A binder for this site on an SMI1/KNR4 family protein from Vibrionaceae has to cover hydrophobic side chains spread over strands and loops, while accommodating the charged groups that lie beside them. The candidate here is a two-helix minibinder of 64 residues. All structures and binding effects described are computed predictions, and none has been measured.

Target sequence: MLDKDQILLQLFYREIKETSIIDKSALDGGEFVDNEYKKWLATKREFQLPEIYDAHWIKSCTAGYITELIFTKNGSLTEFTLFDRLKTVGHWVLDDGLLYVSIFKGENQYDFVIVANSSVNIHSAIEYKNDELHSYLKLAQTRV

Starting binder: SEKEKEAQQIAIELEELMQDIQVMIKNIEKAEEKGTPDTKKRVKHLKEKLQELLQEIVKKIEQQ

Here is the predicted structure of the unmutated complex.
């Protein structure tokens, strides 16, 4: 289970230091004070609750799959594919400025934590499939 | 100057975000090639929303 600092550190490594995602098992537990990390962190912000359900969301992974996400106030969400309009359901929680998402598709569970960009509503997350590292996501938060 | 360095760094970050949006648009266009007429309508709408976001970034870059 990653805490907020570990979530941010993992995302930092993927976006700045590495071309691939570093698994949670390879993350150090020590304090991280690198100036490069602090500069990267300053480009991030915390989500506020209303902006989550008042927007249309476009989810993209590095493999090129595009889906739409709809968040509802009650903590549920729906994901739609573009091709055949397949619908999957999930849950979300806003906690300490991070947006936690779980999506259930058949026997599989997908989990990711969305970290907000401060300058533009293009956000990012690292996705796990059944607790295994799966993909790096970009998410556009667009107006309705 | 220090302000010039900060503005250049912000512009670099904004250009990277523009690339992220352009990649999303490219992938949406690939989905359109495989889709039904309903998919094409949704793709057009999503592209319009991403184009709006792209225009916001261009405006921010011009202010640097």
């Amino acid at each position: 289970m990653l805490d907020k600092d570990q979530i941010l550190l993992q995302l930092f490594y993927r976006e700045i230091k590495e071309t691939s995602i570093i698994d949670k098992s390879a993350l150090d537990g020590g304090e991280f004070v690198d100036n490069e990390y602090k500069k990267w962190l300053a480009t991030k912000r915390e989500f506020q609750l209303p902006e989550i359900y008042d927007a249309h969301w476009i989810k993209s992974c590095t493999a090129g799959y595009i889906t739409e996400l709809i968040f509802t106030k009650n903590g549920s969400l729906t994901e739609f594919t573009l091709f055949d309009r397949l619908k999957t359901v999930g849950h979300w929680v806003l906690d300490d400025g991070l947006l936690y998402v779980s999506i259930f598709k058949g026997e599989n569970q997908y989990d990711f934590v969305i970290v907000a960009n401060s300058s533009v509503n293009i956000h990012s997350a690292i996705e796990y499939k059944n607790d295994e590292l799966h993909s790096y996501l970009k998410l556009a938060q667009t107006r309705v | 100057s220090e302000k010039e360095k900060e503005a250049q760094q912000i512009a670099i970050e904004l250009e990277e975000l523009m690339q992220d949006i352009q990649v999303m648009i490219k992938n949406i266009e690939k989905a359109e090639e495989k889709g039904t007429p309903d998919t094409k309508k949704r793709v057009k709408h999503l592209k319009e929303k991403l184009q709006e976001l792209l225009q916001e970034i261009v405006k921010k870059i011009e202010q640097q």

On the binder's first helix, L17 and I21 rest against target I122, D20 forms a salt bridge with target K138, M24 lies on the strands, and I28 and A31 meet target L82. On the second, L46 and L50 cover target I58, and R42 pairs with target E68. Each mutant is made from and compared with the reference, the best design so far, which is initially the starting binder.

The predicted consequence of I21W+A31F+R42F for complex formation is a large loss. No reliable binding mode emerges. In the reference, binder I21 and A31 sit against target I122 and L82, and binder R42 pairs with target E68, although close to the like-charged R85. Crowding by the rings or removal of the salt bridge could be responsible, but the effects cannot be separated.

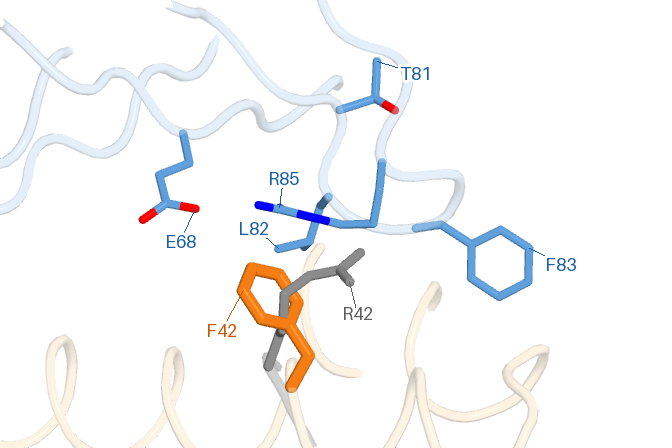
R42F beside target E68, L82, F83 and R85, with the old side chain in gray, the new in orange and target residues in blue. Throughout, dashed lines are the polar contacts of just the one model drawn; a bond that most other predictions lack is treated as absent in the text.

The G35W mutant is computed to be strongly detrimental. Binder G35, in the loop between the helices, only grazes target F83, and with tryptophan the binder cannot be placed with confidence. The turn may need the backbone freedom of glycine, or lack room for an indole.

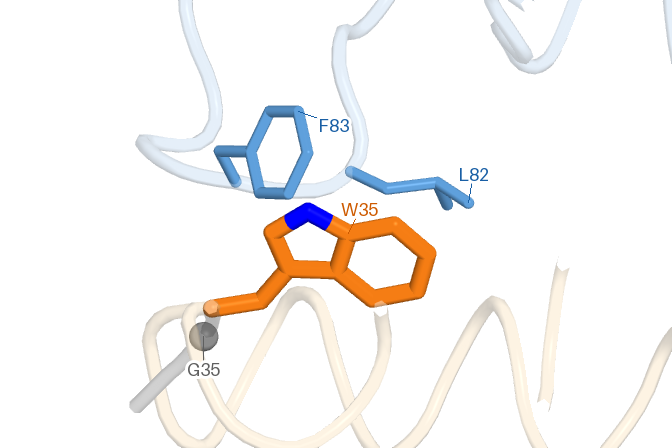
G35W, laid onto the reference pose, near target L82 and F83.

With L53Y, the modelled complex seems far more loosely bound. Binder L53 lightly brushes target N121, I122 and A140, whereas the tyrosine mutant has no dependable pose. Light contact apparently need not mean space for a longer, rigid side chain with a polar tip.

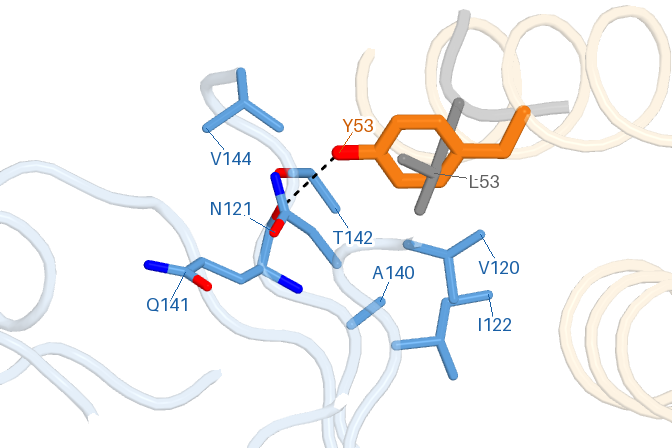
L53Y among target N121, I122, A140 and T142.

For R42V+L46E+L53F, the prediction is a large loss, with no well-defined complex. The mutations remove the salt bridge to target E68, put a carboxylate where binder L46 lay against target I58, E68 and L82, and add a ring at binder position 53. Burying one acid beside another is plausibly costly, though it is not tested alone.

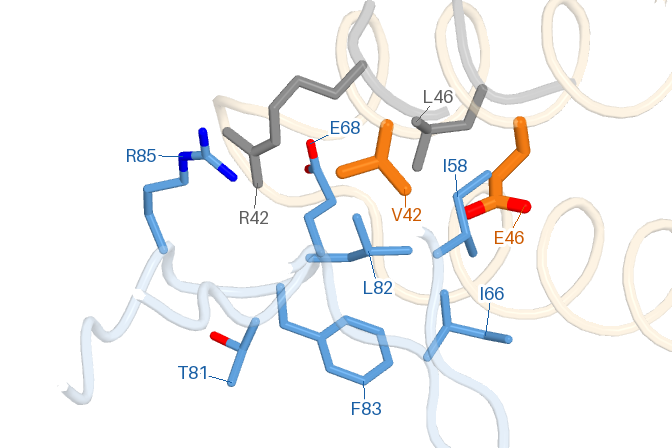
R42V+L46E, laid onto the reference pose, with target I58, E68, L82 and R85.

The computed verdict on I57W is strongly unfavorable. Binder I57 makes an aliphatic contact with target V120, and the mutant has no convincing placement. A broad indole probably fits this loop less well than compact isoleucine.

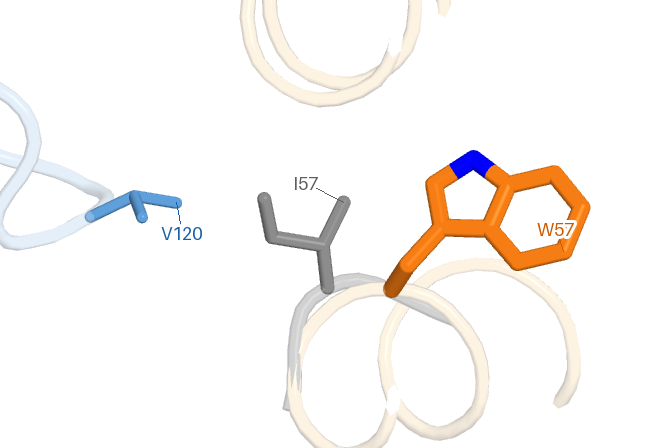
I57W, laid onto the reference pose, beside target V120.

With M24I+L53G+K60A, predicted binding is much weaker, and the pose becomes uncertain. Binder M24 had spanned target S60, K138, L139 and A140, which branched isoleucine may be unable to do. Glycine at binder position 53 may also weaken the helix, and alanine removes a lysine that skimmed target S119. No single cause can be assigned.

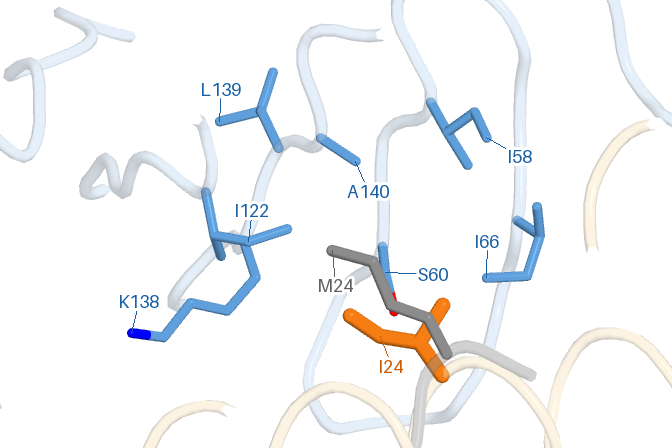
M24I, laid onto the reference pose, with target S60, K138, L139 and A140.

E13K makes essentially no difference to predicted complex formation. A glancing contact with target T43 gives way to equally faint ones with target I16 and W40, and binder M24 picks up target I66. Tolerance of a charge reversal suggests that position 13 contributes little in this design. The starting binder remains the reference.

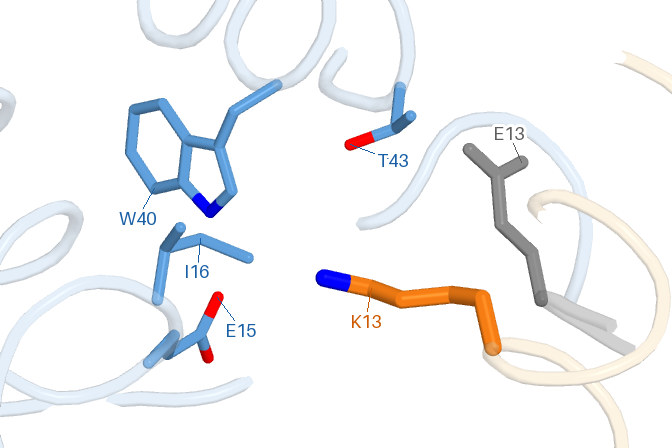
E13K near target I16, W40 and T43.

N27W is computed to be beneficial and becomes the reference. Binder N27 lay against target G64 and I66; tryptophan keeps I66, hydrogen-bonds to the G64 backbone and reaches target F83. Indole offers both a hydrophobic face and an NH donor, which seems to suit this patch. Binder M24, K30 and L46 also gain contact with target I58, F83 and H56, respectively, while binder I28 leaves target I66.

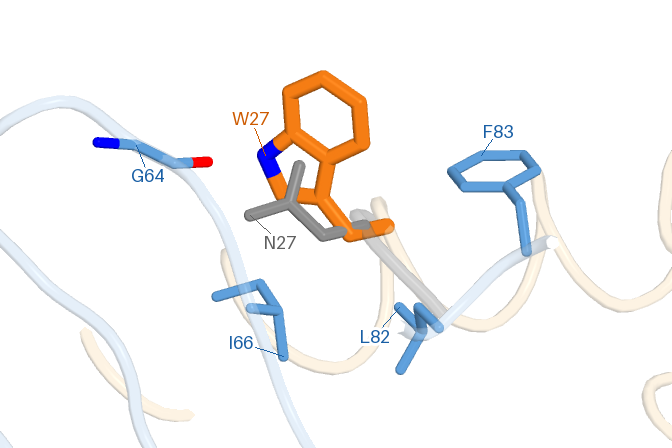
N27W with target G64, I66, L82 and F83, the earlier binder laid onto the new pose.

With T36G, the modelled complex seems much more loosely bound. Neither residue at this loop position steadily touches the target, yet the binder shifts: its W27 and K30 lose target F83, and its M24 loses target I58. A more flexible loop may hold the helices less precisely.

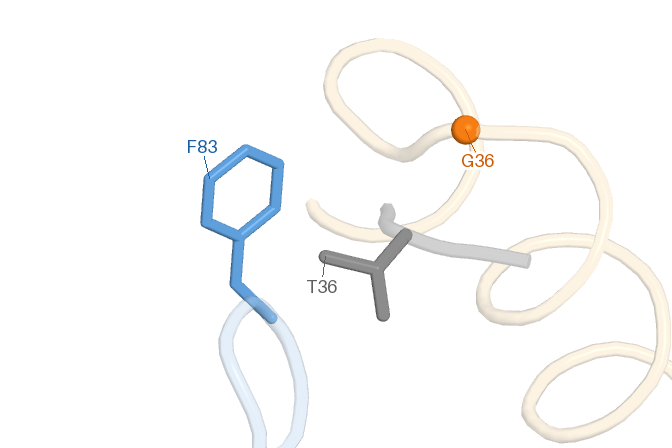
T36G and target F83.

E13Q+W27F+A31I brings a large predicted loss and no trustworthy pose. In the reference, binder E13 has no persistent partner, W27 bonds to the target G64 backbone, and A31 fits against target L82 and F83. Phenylalanine cannot make that hydrogen bond and isoleucine needs more room than alanine, so more than one explanation is open.

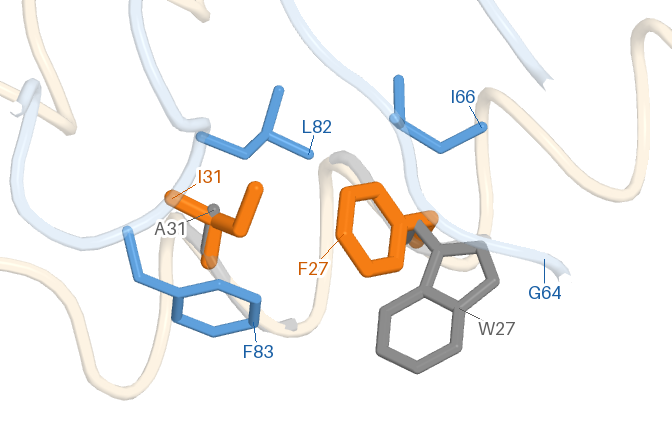
W27F+A31I, laid onto the reference pose, with target G64, I66, L82 and F83.

Taken alone, E13Q is computed to be inconsequential and is not kept. Glutamine just reaches target T43, where glutamate made no lasting contact. This mutation is therefore unlikely to explain the preceding loss.

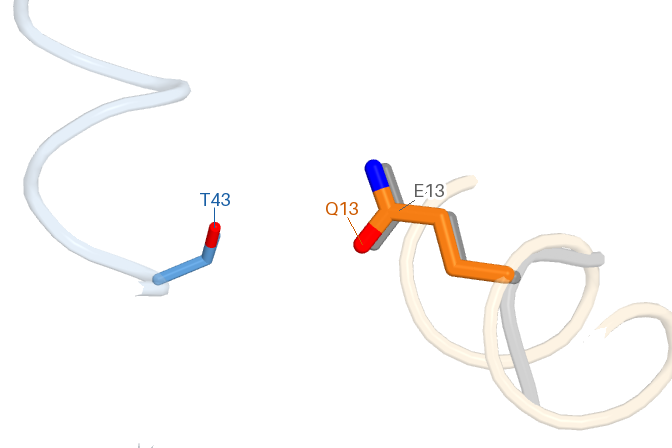
E13Q beside target T43.

With A31I+K44E+H45F, the complex is predicted to be far looser. Binder I31 still meets target L82 and F83, and position 44 has no steady partner with either charge. Binder F45 stays against target H56 but lacks the hydrogen bond that histidine made. Binder W27 and K30 lose target F83 and binder M24 loses target I58, while new contacts form with target G64, I66 and L82. Both the missing bond and the added bulk at position 31 may contribute.

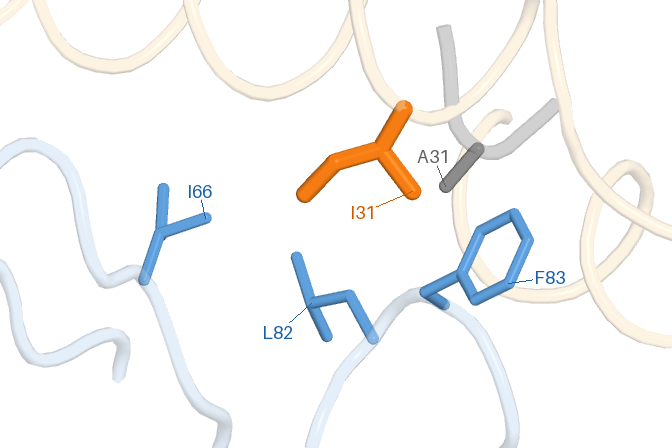
A31I with target I66, L82 and F83.

The predicted effect of A31I by itself is a large loss. Where alanine nestled against target L82 and F83, isoleucine leaves no credible binding mode, suggesting that the helix passes too close to this loop for a branched side chain to fit comfortably. This could suffice to explain both earlier combinations containing it.

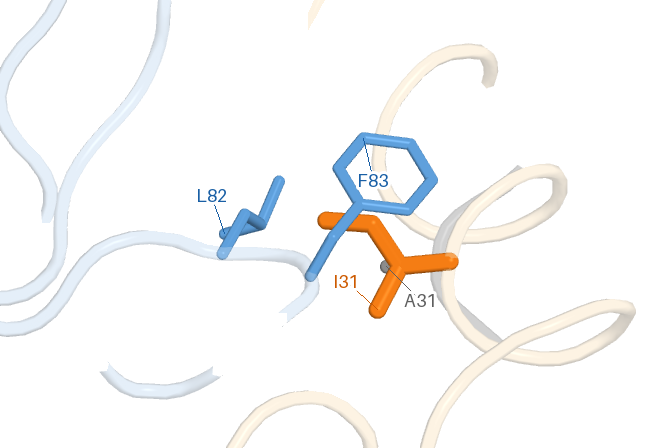
A31I, laid onto the reference pose, beside target L82 and F83.

The V43A mutant is computed to be detrimental, though less severely. Valine and alanine both only skim target L82. Elsewhere, binder W27 gains packing against target G64, but it and binder K30 lose target F83, and binder M24 loses target I58. The cost seems indirect, perhaps arising from how the helices settle together.

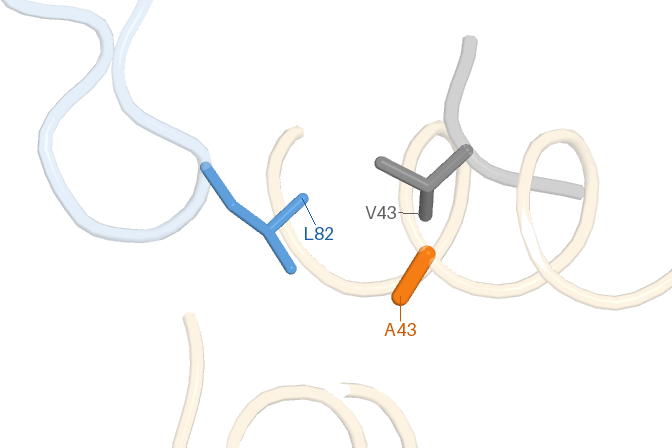
V43A beside target L82.

With E13Q+A31I+H45F, modelled binding seems far weaker, and no clear pose remains. The mutant alters the fit of binder A31 against target L82 and F83 and removes the hydrogen bond from binder H45 to target H56. Given the single mutants, A31I is a likelier cause than E13Q, while the share of H45F is unknown.

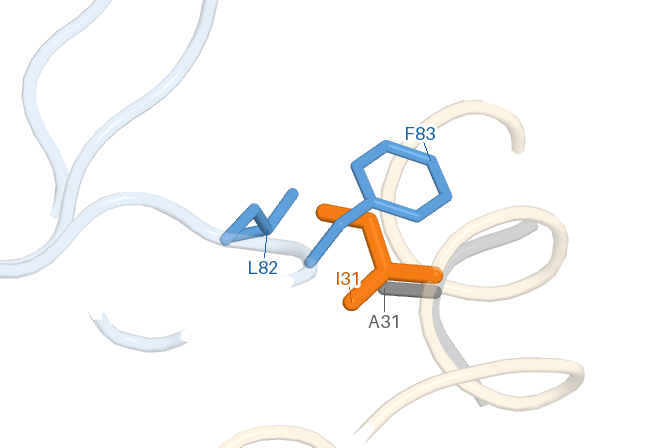
A31I, superimposed on the reference pose, with target L82 and F83.

H45S leads to a large loss in predicted complex formation. Binder H45 both leans on target H56 and hydrogen-bonds to it, whereas serine keeps no stable contact. Its hydroxyl is presumably too close to the backbone to reach, so polarity alone does not replace the imidazole.

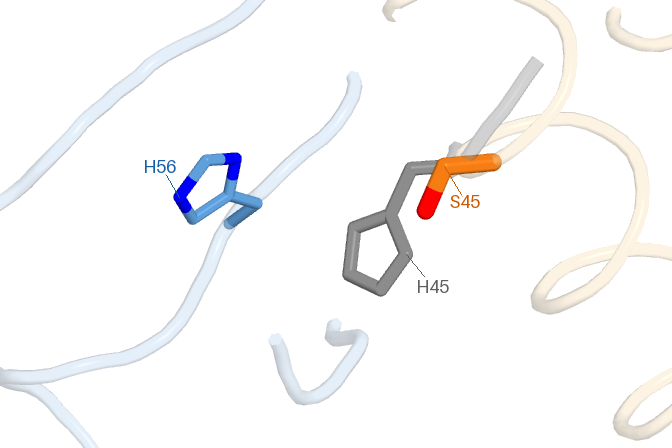
H45S and target H56.

The computed verdict on W27F+V43A+V58E is favorable, and all three mutations enter the reference. Binder F27 lies against target G64 and I66, without tryptophan's hydrogen bond or its contact with target F83. Binder A43 now rests on target L82, as do binder T39 and L46, and binder I28 regains target I66. Binder K30 and A31 release target F83, binder L46 leaves target H56, and position 58 remains without a steady partner. Closer packing around target L82 may outweigh these losses. Since V43A alone is unfavorable, its effect may depend on context, and no one mutation can be credited.

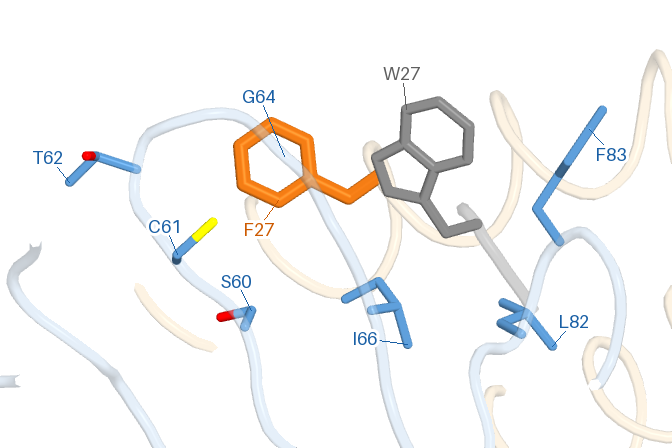
W27F with target G64, I66, L82 and F83.

With L17G, the modelled complex seems more tightly bound, and the mutation is kept. Binder L17 pressed against target V120 and I122, which glycine scarcely reaches. However, binder E13 now lies against target T43 and S119 and hydrogen-bonds to S119. Removing the side chain may let this end of the helix approach more closely, offsetting glycine's usual cost to helix stability.

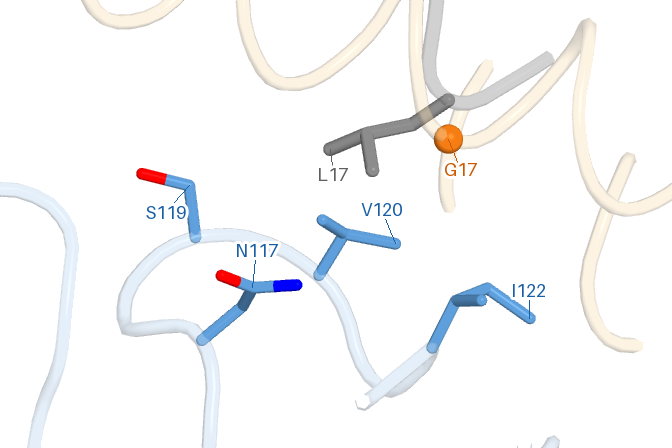
L17G near target S119, V120 and I122.

The best design overall carries L17G+N27F+V43A+V58E. It is predicted to bind far better than the starting binder, with a confidently modelled interface.

Final binder: SEKEKEAQQIAIELEEGMQDIQVMIKFIEKAEEKGTPDTKKRAKHLKEKLQELLQEIEKKIEQQ

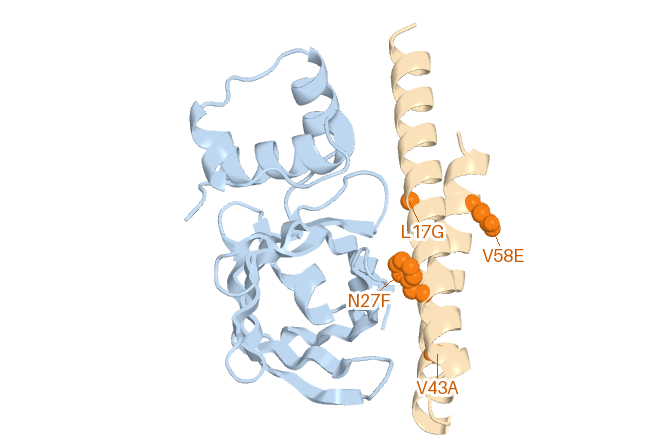
The whole final complex, with the target in pale blue, the binder in pale orange and side chains that differ from the start as orange spheres.

The predictions favor a largely aliphatic binding face. Binder I21, L53 and I57 cover target V120 to I122, binder M24 spans the strands, and binder L46 and L50 cover target I58. Binder I28, A31, T39 and A43 surround target L82. An aromatic residue at binder position 27 suits target G64 and I66: tryptophan helps alone, and phenylalanine is favored together with A43 and E58. Small residues are preferred at binder positions 17 and 31, where the first helix appears to need a close approach.

Polar contacts border this face in the final model. Binder D20, R42 and E56 form salt bridges with target K138, E68 and R143, binder E13 hydrogen-bonds to target S119, and binder T39, K49 and K60 bond to the target backbone. Histidine is favored over serine at binder position 45, although its contact with target H56 is not a steady part of the final interface. The predictions argue against isoleucine at binder position 31, large aromatics at 53 and 57, and the loop mutations G35W and T36G. Less directly, they also discourage removing the charge of binder R42 while placing an acid at 46.